The binder covers a largely hydrophobic surface on a UspA domain-containing protein from unclassified Candidatus Bathyarchaeota. This surface takes in the exposed edge of the target's last β-strand, one face of a neighboring helix and the beginning of the chain.

The target sequence: MFEKILVPIDGSEYSLKALDCAIALAKKFASQVHVIHIVQAVAAVSYGTSFMTWSIYSGSSDITGPSVMINLRNHLQENGQRILATTEAKTREAGIKAVTTLLFGSPAEEIIYFAEKEAIDLIVIGDRGLGAVSRFFLGSVSNNVSRHAPCPVLIVKT

The starting design, a 63-residue minibinder: MSKRFRLELERKAPRLGNMDEAELRLSDDDNPLTLILRTPPEQFDEFVAAAVDVLIEQFEAQQ

Computed backbone of the complex, before any changes:
Amino acid sequence: MFEKILVPIDGSEYSLKALDCAIALAKKFASQVHVIHIVQAVAAVSYGTSFMTWSIYSGSSDITGPSVMINLRNHLQENGQRILATTEAKTREAGIKAVTTLLFGSPAEEIIYFAEKEAIDLIVIGDRGLGAVSRFFLGSVSNNVSRHAPCPVLIVKT
Amino acid sequence: MSKRFRLELERKAPRLGNMDEAELRLSDDDNPLTLILRTPPEQFDEFVAAAVDVLIEQFEAQQ
């Protein structure tokens, strides 16, 4: 039971508590833990089929828009890598098998796809995430994952 | 002798697909810790048992 546990992490206290619960389960079942962070790309307007780019604070993003988006994307990626590095230290200290992966895309879709692709048999996810006002952060993510996941889900609520 | 705490299990009937849902809450006075489970019915009892163990362990770590 629970050979592969997936833990989506966004750096919030809620996702880190979910990781604590997953670690406890992994010790009981000798599980491998997959920790993922999804960098949600800010939409970019470009010629073709790209997402719309927008900076809420800039009306002059016509020429500088791509540079702003590249800088924001790099910042988010660096932050995601720091989050994953912290979780690597935590899982190593706990003595469990863990793999960290940085993903890009829509959080719920990437979580479900990863669970299918890697044959995950339990998702452990926090009830909420960073930014309580965003309808696309972990609150809505946990609901979507719970409804569409291909495996059991444990939602950790504090 | 020891702290008094309350363990509650609420099993919910409605679910998407063929998954059962339950809520486990462990609290002493005003400090709840809650796990929400979604699992196939055939795994429910074993999953609940594992979740209860985790819930107690995590609750004690908060002390």
């Amino acid at each position: 039971m629970f050979e592969k546990i997936l833990v989506p992490i966004d750096g919030s206290e809620y996702s880190l508590k979910a990781l604590d619960c997953a670690i406890a389960l992994a010790k009981k079942f000798a599980s491998q833990v997959h920790v993922i962070h999804i960098v949600q790309a800010v939409a970019a307007v470009s010629y073709g089929t790209s997402f719309m780019t927008w900076s809420i604070y800039s009306g002059s993003s016509d020429i500088t828009g791509p540079s702003v988006m590249i800088n924001l994307r790099n910042h988010l990626q660096e932050n995601g890598q720091r989050i994953l590095a912290t979780t690597e230290a935590k899982t190593r200290e706990a003595g469990i098998k863990a793999v960290t992966t940085l993903l890009f895309g829509s959080p719920a879709e990437e979580i479900i796809y990863f669970a299918e692709k890697e044959a995950i048999d339990l998702i452990v996810i926090g009830d909420r995430g960073l930014g309580a006002v965003s309808r696309f952060f972990l609150g809505s993510v946990s609901n979507n994952v719970s409804r569409h996941a291909p495996c059991p889900v444990l939602i950790v609520k504090t | 002798m020891s702290k008094r705490f309350r363990l509650e299990l609420e099993r919910k009937a409605p679910r998407l697909g063929n998954m059962d849902e339950a809520e486990l809450r462990l609290s002493d006075d005003d400090n709840p810790l809650t796990l929400i489970l979604r699992t196939p019915p055939e795994q429910f009892d074993e999953f609940v048992a594992a979740a209860v163990d985790v819930l107690i362990e995590q609750f004690e770590a908060q002390q």

All structures and binding effects described here are predicted by computer, and none has been measured in a lab.

The binder's third strand pairs with the target's strand edge, with binder T34, I36 and R38 making backbone hydrogen bonds to target K157, I155 and V153, respectively. Alongside it, the binder's helix lays F47, A50 and V54 against the hydrophobic surface. Each mutant is made from the best design so far, called the working design, and compared with it.

## Mutant 1: L33E/V54S

Binder L33 grazes target K17, K157 and T158, while V54 rests on target C21, A24 and L25. L33E/V54S weakens predicted binding and is discarded. No reliable bound structure emerges. Putting polar side chains against a greasy surface is a likely cause, though the two mutations cannot be separated.

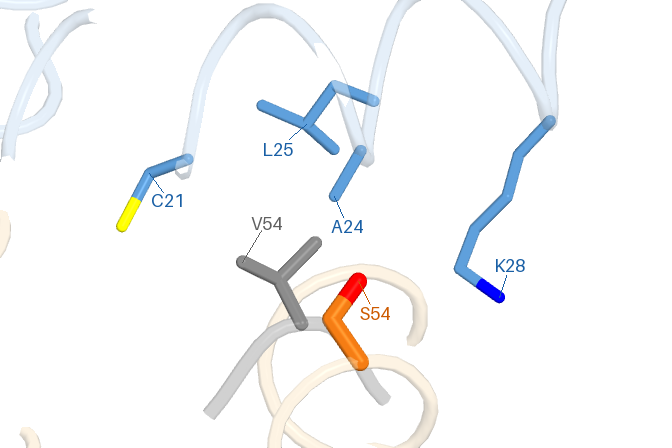
V54S overlaid on the earlier design's pose, with the old side chain gray, the new one orange, and target C21, A24, L25 and K28 blue. Dashes in these pictures mark polar contacts in a single prediction; the text follows the consensus of the predictions, so the two can differ.

## Mutant 2: Q62M

Q62, near the end of the binder's helix, lightly touches target K17. For the Q62M variant, the predicted strength of binding stays about the same, so the working design stands. Methionine also just brushes K17, suggesting that this position is too peripheral to matter much.

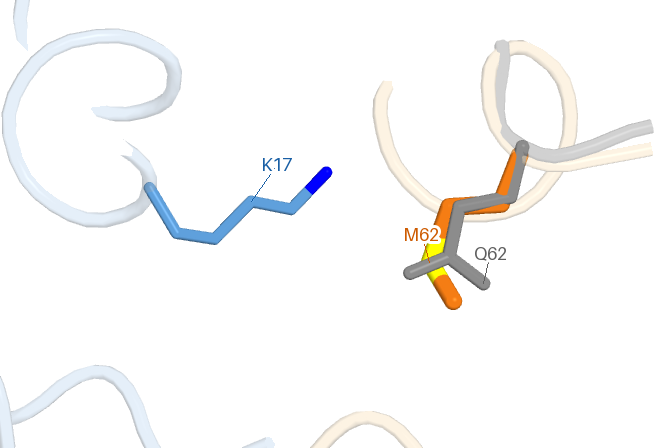
Q62M beside target K17.

## Mutant 3: L16P/M19R

Both positions lie in a binder loop, where L16 has no lasting target contact and M19 sits against target C151. On this prediction, L16P/M19R would make binding weaker, and it is dropped. The mutant cannot be placed confidently on the target. Proline may distort the loop, or arginine may fit poorly in this setting.

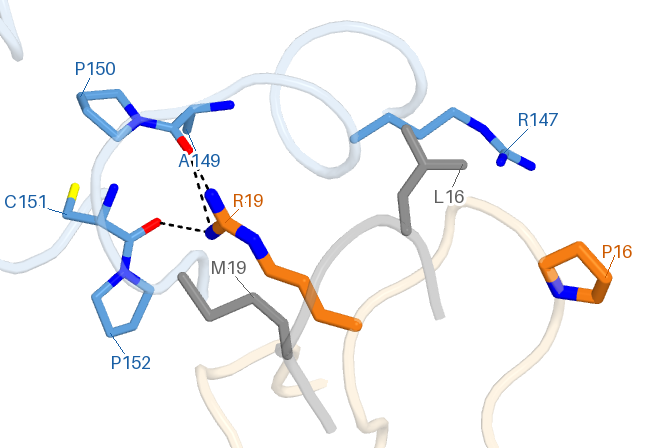
L16P and M19R with target R147 and A149 through P152.

## Mutant 4: Q43L

Q43, early in the binder's helix, just reaches target P152. Q43L greatly improves predicted binding and becomes part of the working design. Leucine lightly touches target M1 and P152, and binder L33 now settles against target K17. A nonpolar side chain probably suits methionine and proline neighbors better, although such modest contacts hardly explain so large a gain.

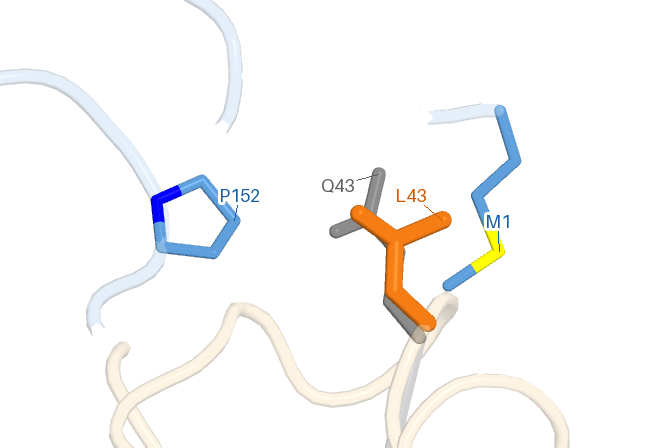
Q43L with target M1 and P152.

## Mutant 5: M19R

In the new working design, binder M19 only skims target C151. For the M19R variant, the computed strength of binding shrinks sharply, and the mutant is set aside. There is no dependable pose to inspect. One possibility is that the charged group finds no suitable partner here.

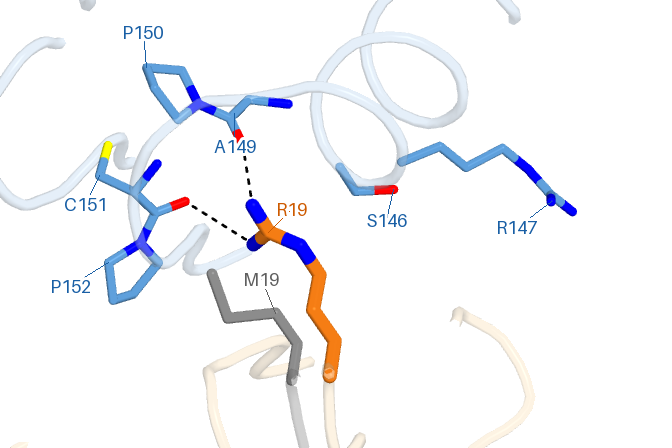
M19R near target S146, R147 and A149 through P152.

## Mutant 6: R15D/M19I

Binder R15 lies close to another positive charge, target R147, while M19 grazes target C151. On this prediction, R15D/M19I would make binding much weaker, so neither mutation is kept. Neither new residue holds a steady target contact, and binder P40 loses its packing against target P152. Reversing the charge creates no salt bridge, and the pair may shift how the binder sits.

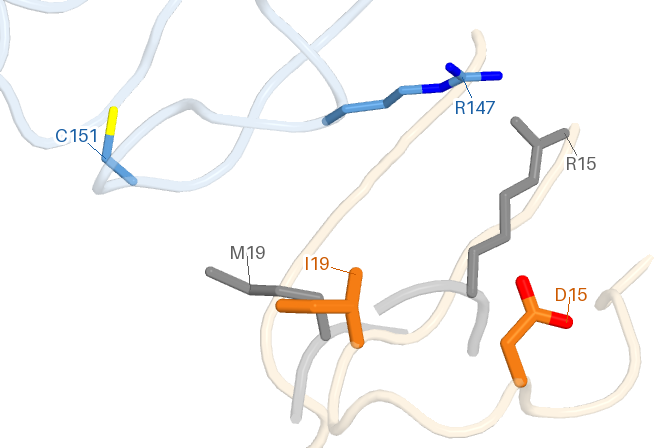
R15D and M19I with target R147 and C151.

## Mutant 7: M19R/P32V

Binder M19 brushes target C151, and P32, in the pairing strand, has no regular target contact. M19R/P32V improves predicted binding, and both mutations join the working design. R19 hydrogen-bonds to the backbone of target C151, while V32 just reaches target T158.

M19R alone fares much worse on the same background, so P32V makes the difference between those two mutants. Replacing proline may regularize the strand and let arginine find its partner, but P32V is not tested alone.

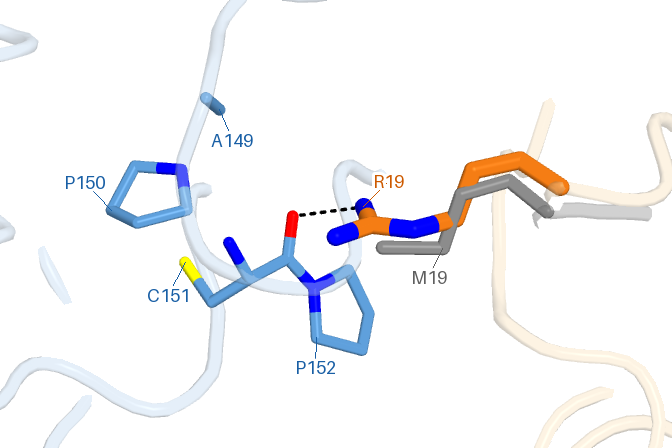
M19R with target A149, P150, C151 and P152.

## Mutant 8: I36K

Binder I36 sits mid-strand, hydrogen-bonded backbone to backbone with target I155. For the I36K variant, the predicted strength of binding falls steeply, and isoleucine stays. No trustworthy pose is found. Lysine could make the same backbone bonds, so the loss probably reflects isoleucine's hydrophobic, β-branched side chain, which favors a strand.

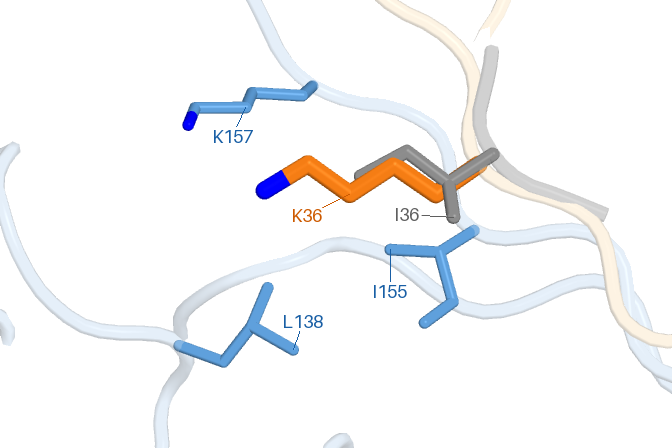
I36K overlaid on the earlier design's pose, with target L138, I155 and K157.

## Mutant 9: A50L

A50, on the binder's helix, tucks against target F29. On this prediction, A50L would make binding far weaker, and it is rejected. The bound arrangement becomes uncertain. Both residues are nonpolar, so size is the likely problem: leucine may prop the helix away from the target.

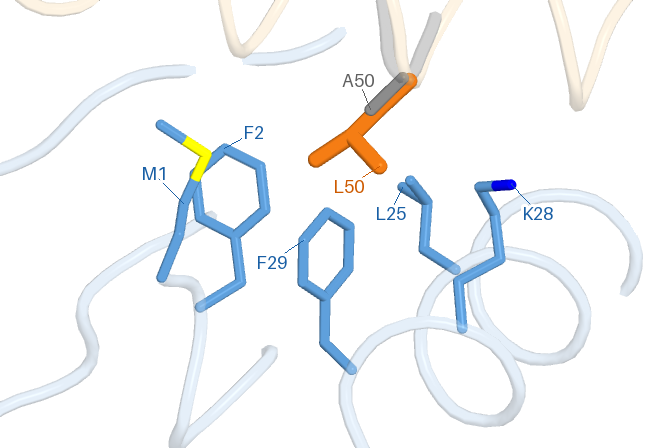
A50L overlaid on the earlier design's pose, with target M1, F2, L25, K28 and F29.

## Mutant 10: L35F/E46R/V52R

On the binder's strand, L35 contacts target V156. On its helix, E46 lies against target M1, and V52 has no steady target partner. L35F/E46R/V52R improves predicted binding and becomes the working design.

F35 reaches target C21, L154 and V156, R46 keeps the contact with M1, and R52 stays off the interface. Binder I36 and V54 gain packing on target I155 and K28, respectively. Meanwhile, binder T39 loses its packing on target P152, and binder D53 loses both packing and a salt bridge with K28. The aromatic ring plausibly fills the space between the target's strand and helix better, but no mutant isolates its contribution.

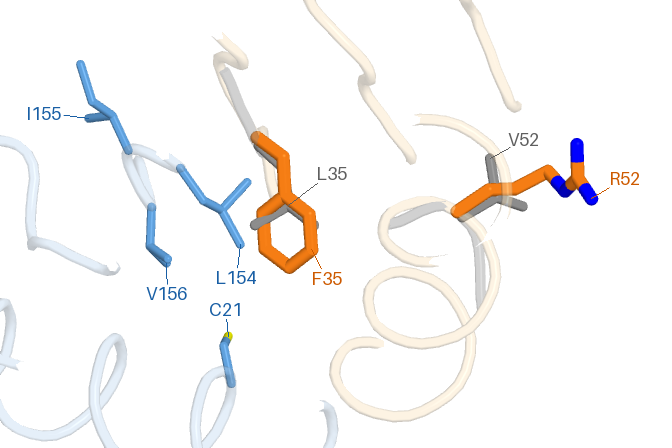
L35F and V52R, with target C21, L154, I155 and V156.

## Mutant 11: F47L/D53E/Q62M

Binder F47 nestles among target F2, L122, P152, V153 and L154, while D53 and Q62 skim target K28 and K17, respectively. For the F47L/D53E/Q62M variant, the predicted strength of binding persists at about the same level, and the working design is unchanged.

L47 retains only F2 and L122, E53 packs and forms a salt bridge with K28, and M62 still grazes K17. Binder T39 and L43 gain packing around target P152, while binder I36 loses it at target I155. The gains and losses may roughly cancel.

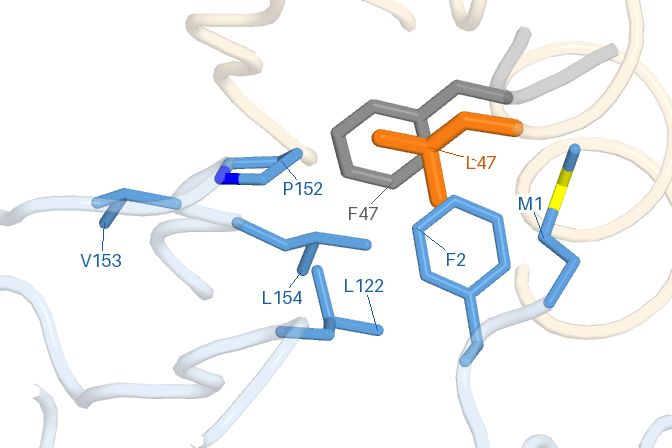
F47L among target M1, F2, L122, P152, V153 and L154.

## Mutant 12: L37I/Q62M

L37, on the binder's strand, presses against target L154, and Q62 brushes target K17. On this prediction, L37I/Q62M would make binding much weaker, so it is discarded. I37 only skims target V153 and L154, and M62 drifts off K17. Binder T39 gains packing, but L33 and F47 lose some. Since Q62M alone made little difference earlier, suspicion falls on isoleucine, whose branch near the backbone may fit poorly.

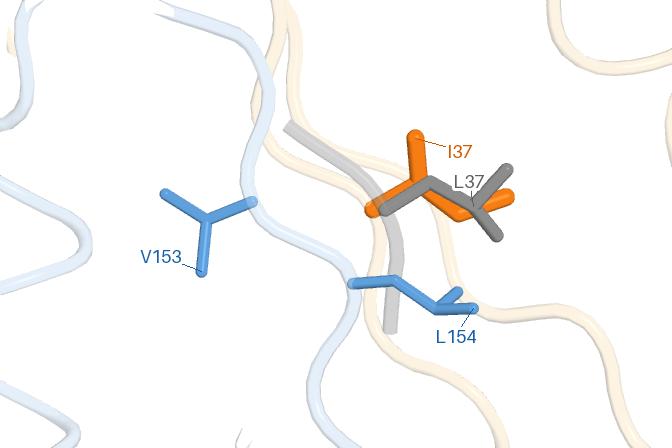
L37I beside target V153 and L154.

## Mutant 13: F47L/Q62M

This pair revisits binder F47, in its hydrophobic pocket, and Q62, beside target K17, while leaving D53 alone. F47L/Q62M has essentially no effect on predicted binding and is not adopted. L47 again keeps only target F2 and L122, while binder R19, T39 and L43 gain packing on target C151, P152 and F2, respectively. Neighbors seem able to compensate for the smaller side chain, even without E53.

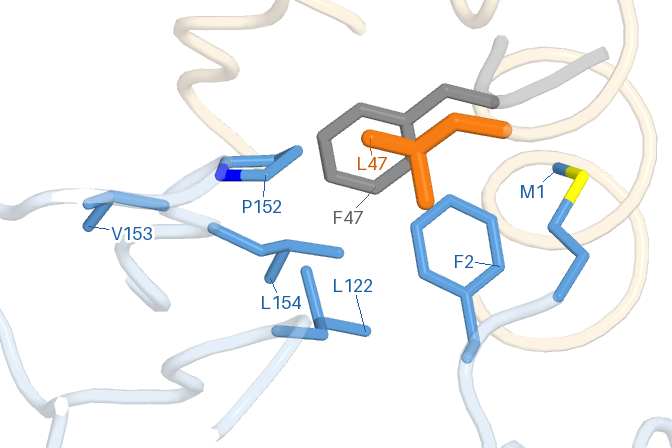
F47L with target M1, F2, L122 and P152 through L154.

## Mutant 14: R4K/E23I/F44Y

Binder R4 is in a loop, E23 in the second strand and F44 in the helix, and none steadily touches the target. For the R4K/E23I/F44Y variant, the computed strength of binding shrinks greatly, and all three are dropped. The new residues also stay off the target, so contacts do not explain the result. The binder's own fold may be disturbed.

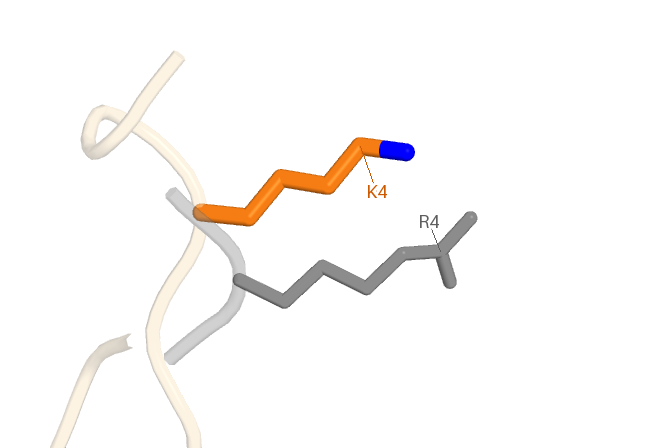
R4K, with no target residue close enough to be drawn.

## Mutant 15: D53E

D53, on the binder's helix, makes glancing contact with target K28. On this prediction, D53E would leave binding little different, so aspartate remains. The longer glutamate forms a salt bridge with K28, but such pairs often add little when water competes for both charges.

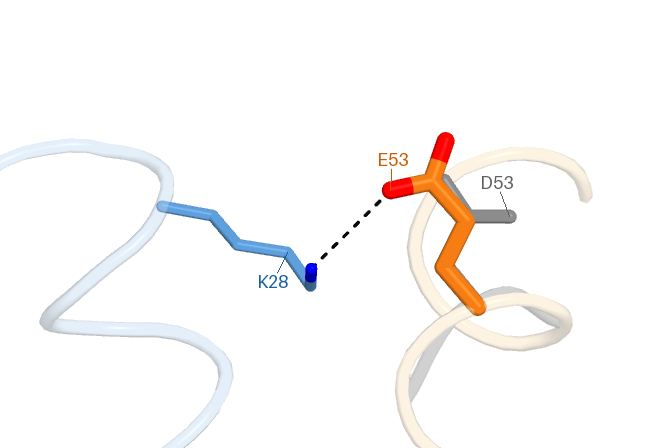
D53E beside target K28.

## Mutant 16: I36G/L37F

Binder I36 both hydrogen-bonds to and leans on target I155, while L37 contacts target L154. I36G/L37F greatly weakens predicted binding and is rejected. No convincing complex emerges. Glycine probably loosens the strand, and phenylalanine may be too bulky for its site; either could be responsible.

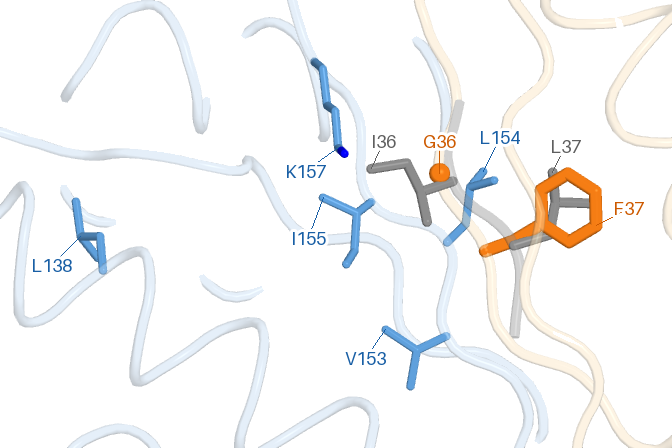
I36G and L37F with target L138, V153, L154, I155 and K157.

## Mutant 17: Q58H

Q58, late in the binder's helix, lies against target D20 and C21. For the Q58H variant, the predicted strength of binding drops sharply, and glutamine stays. Histidine keeps both contacts and adds target A24. Elsewhere, the binder's strand gains contacts, including a hydrogen bond from R38 to target N143, but binder L33 loses packing on target K17, and F47 on target P152 and V153. The rigid ring may nudge the binder into a poorer overall fit.

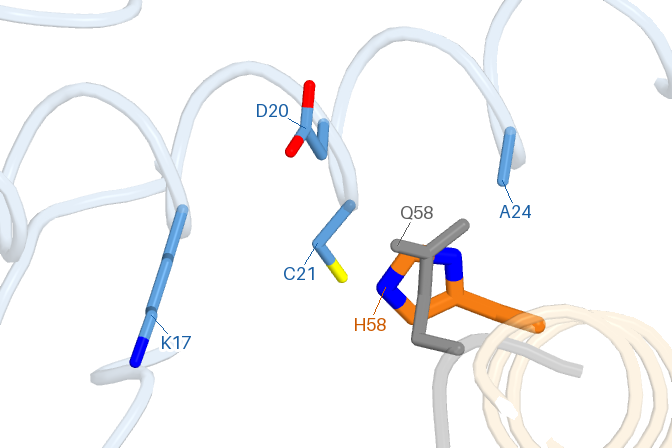
Q58H with target K17, D20, C21 and A24.

## Mutant 18: L37I/D53E/Q62M

Binder L37 rests on target L154, while D53 and Q62 lightly touch target K28 and K17. On this prediction, L37I/D53E/Q62M would make binding weaker, and it is not kept. E53 forms its salt bridge and M62 still grazes K17, but I37 only skims target V153. D53E and Q62M are each about neutral alone, which again points to isoleucine's shape.

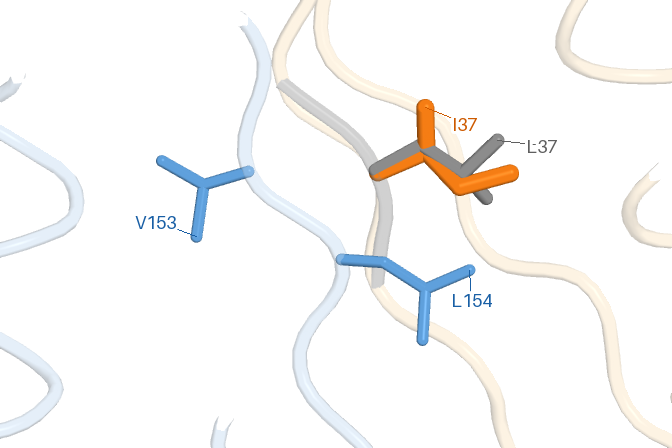
L37I with target V153 and L154.

## The final design

The best design overall is mutant 10, which carries M19R/P32V/L35F/Q43L/E46R/V52R. It is predicted to bind far better than the starting design, and its interface is modelled with confidence.

Its sequence: MSKRFRLELERKAPRLGNRDEAELRLSDDDNVLTFILRTPPELFDRFVAAARDVLIEQFEAQQ

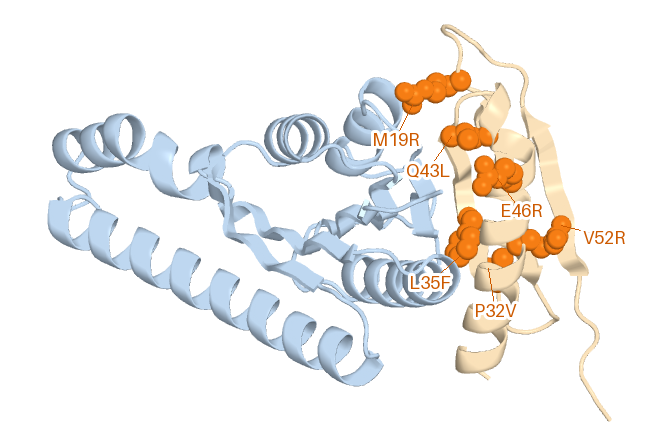
The final complex, with the target pale blue, the binder pale orange and side chains that differ from the start shown as orange spheres.

## What this target wants

The predictions favor a binder strand paired with the target's edge through T34, I36 and R38, with hydrophobic side chains in the middle: phenylalanine or leucine at 35, isoleucine at 36 and leucine at 37. On the binder's helix, they favor leucine at 43, a sizable hydrophobic residue at 47, a small alanine at 50, valine at 54 and glutamine at 58. Binder R19 hydrogen-bonds to the backbone of target A149 and C151, but appears in an improved design only alongside P32V.

The same predictions argue against lysine or glycine at binder position 36, β-branching at 37, extra bulk at 50, histidine at 58 and polar replacements at 33 and 54, though several of these are tested only in combination. A salt bridge to target K28 or methionine at binder position 62 offers little, and even residues away from the interface need care. Above all, the models favor an intact strand pairing flanked by closely fitting nonpolar side chains.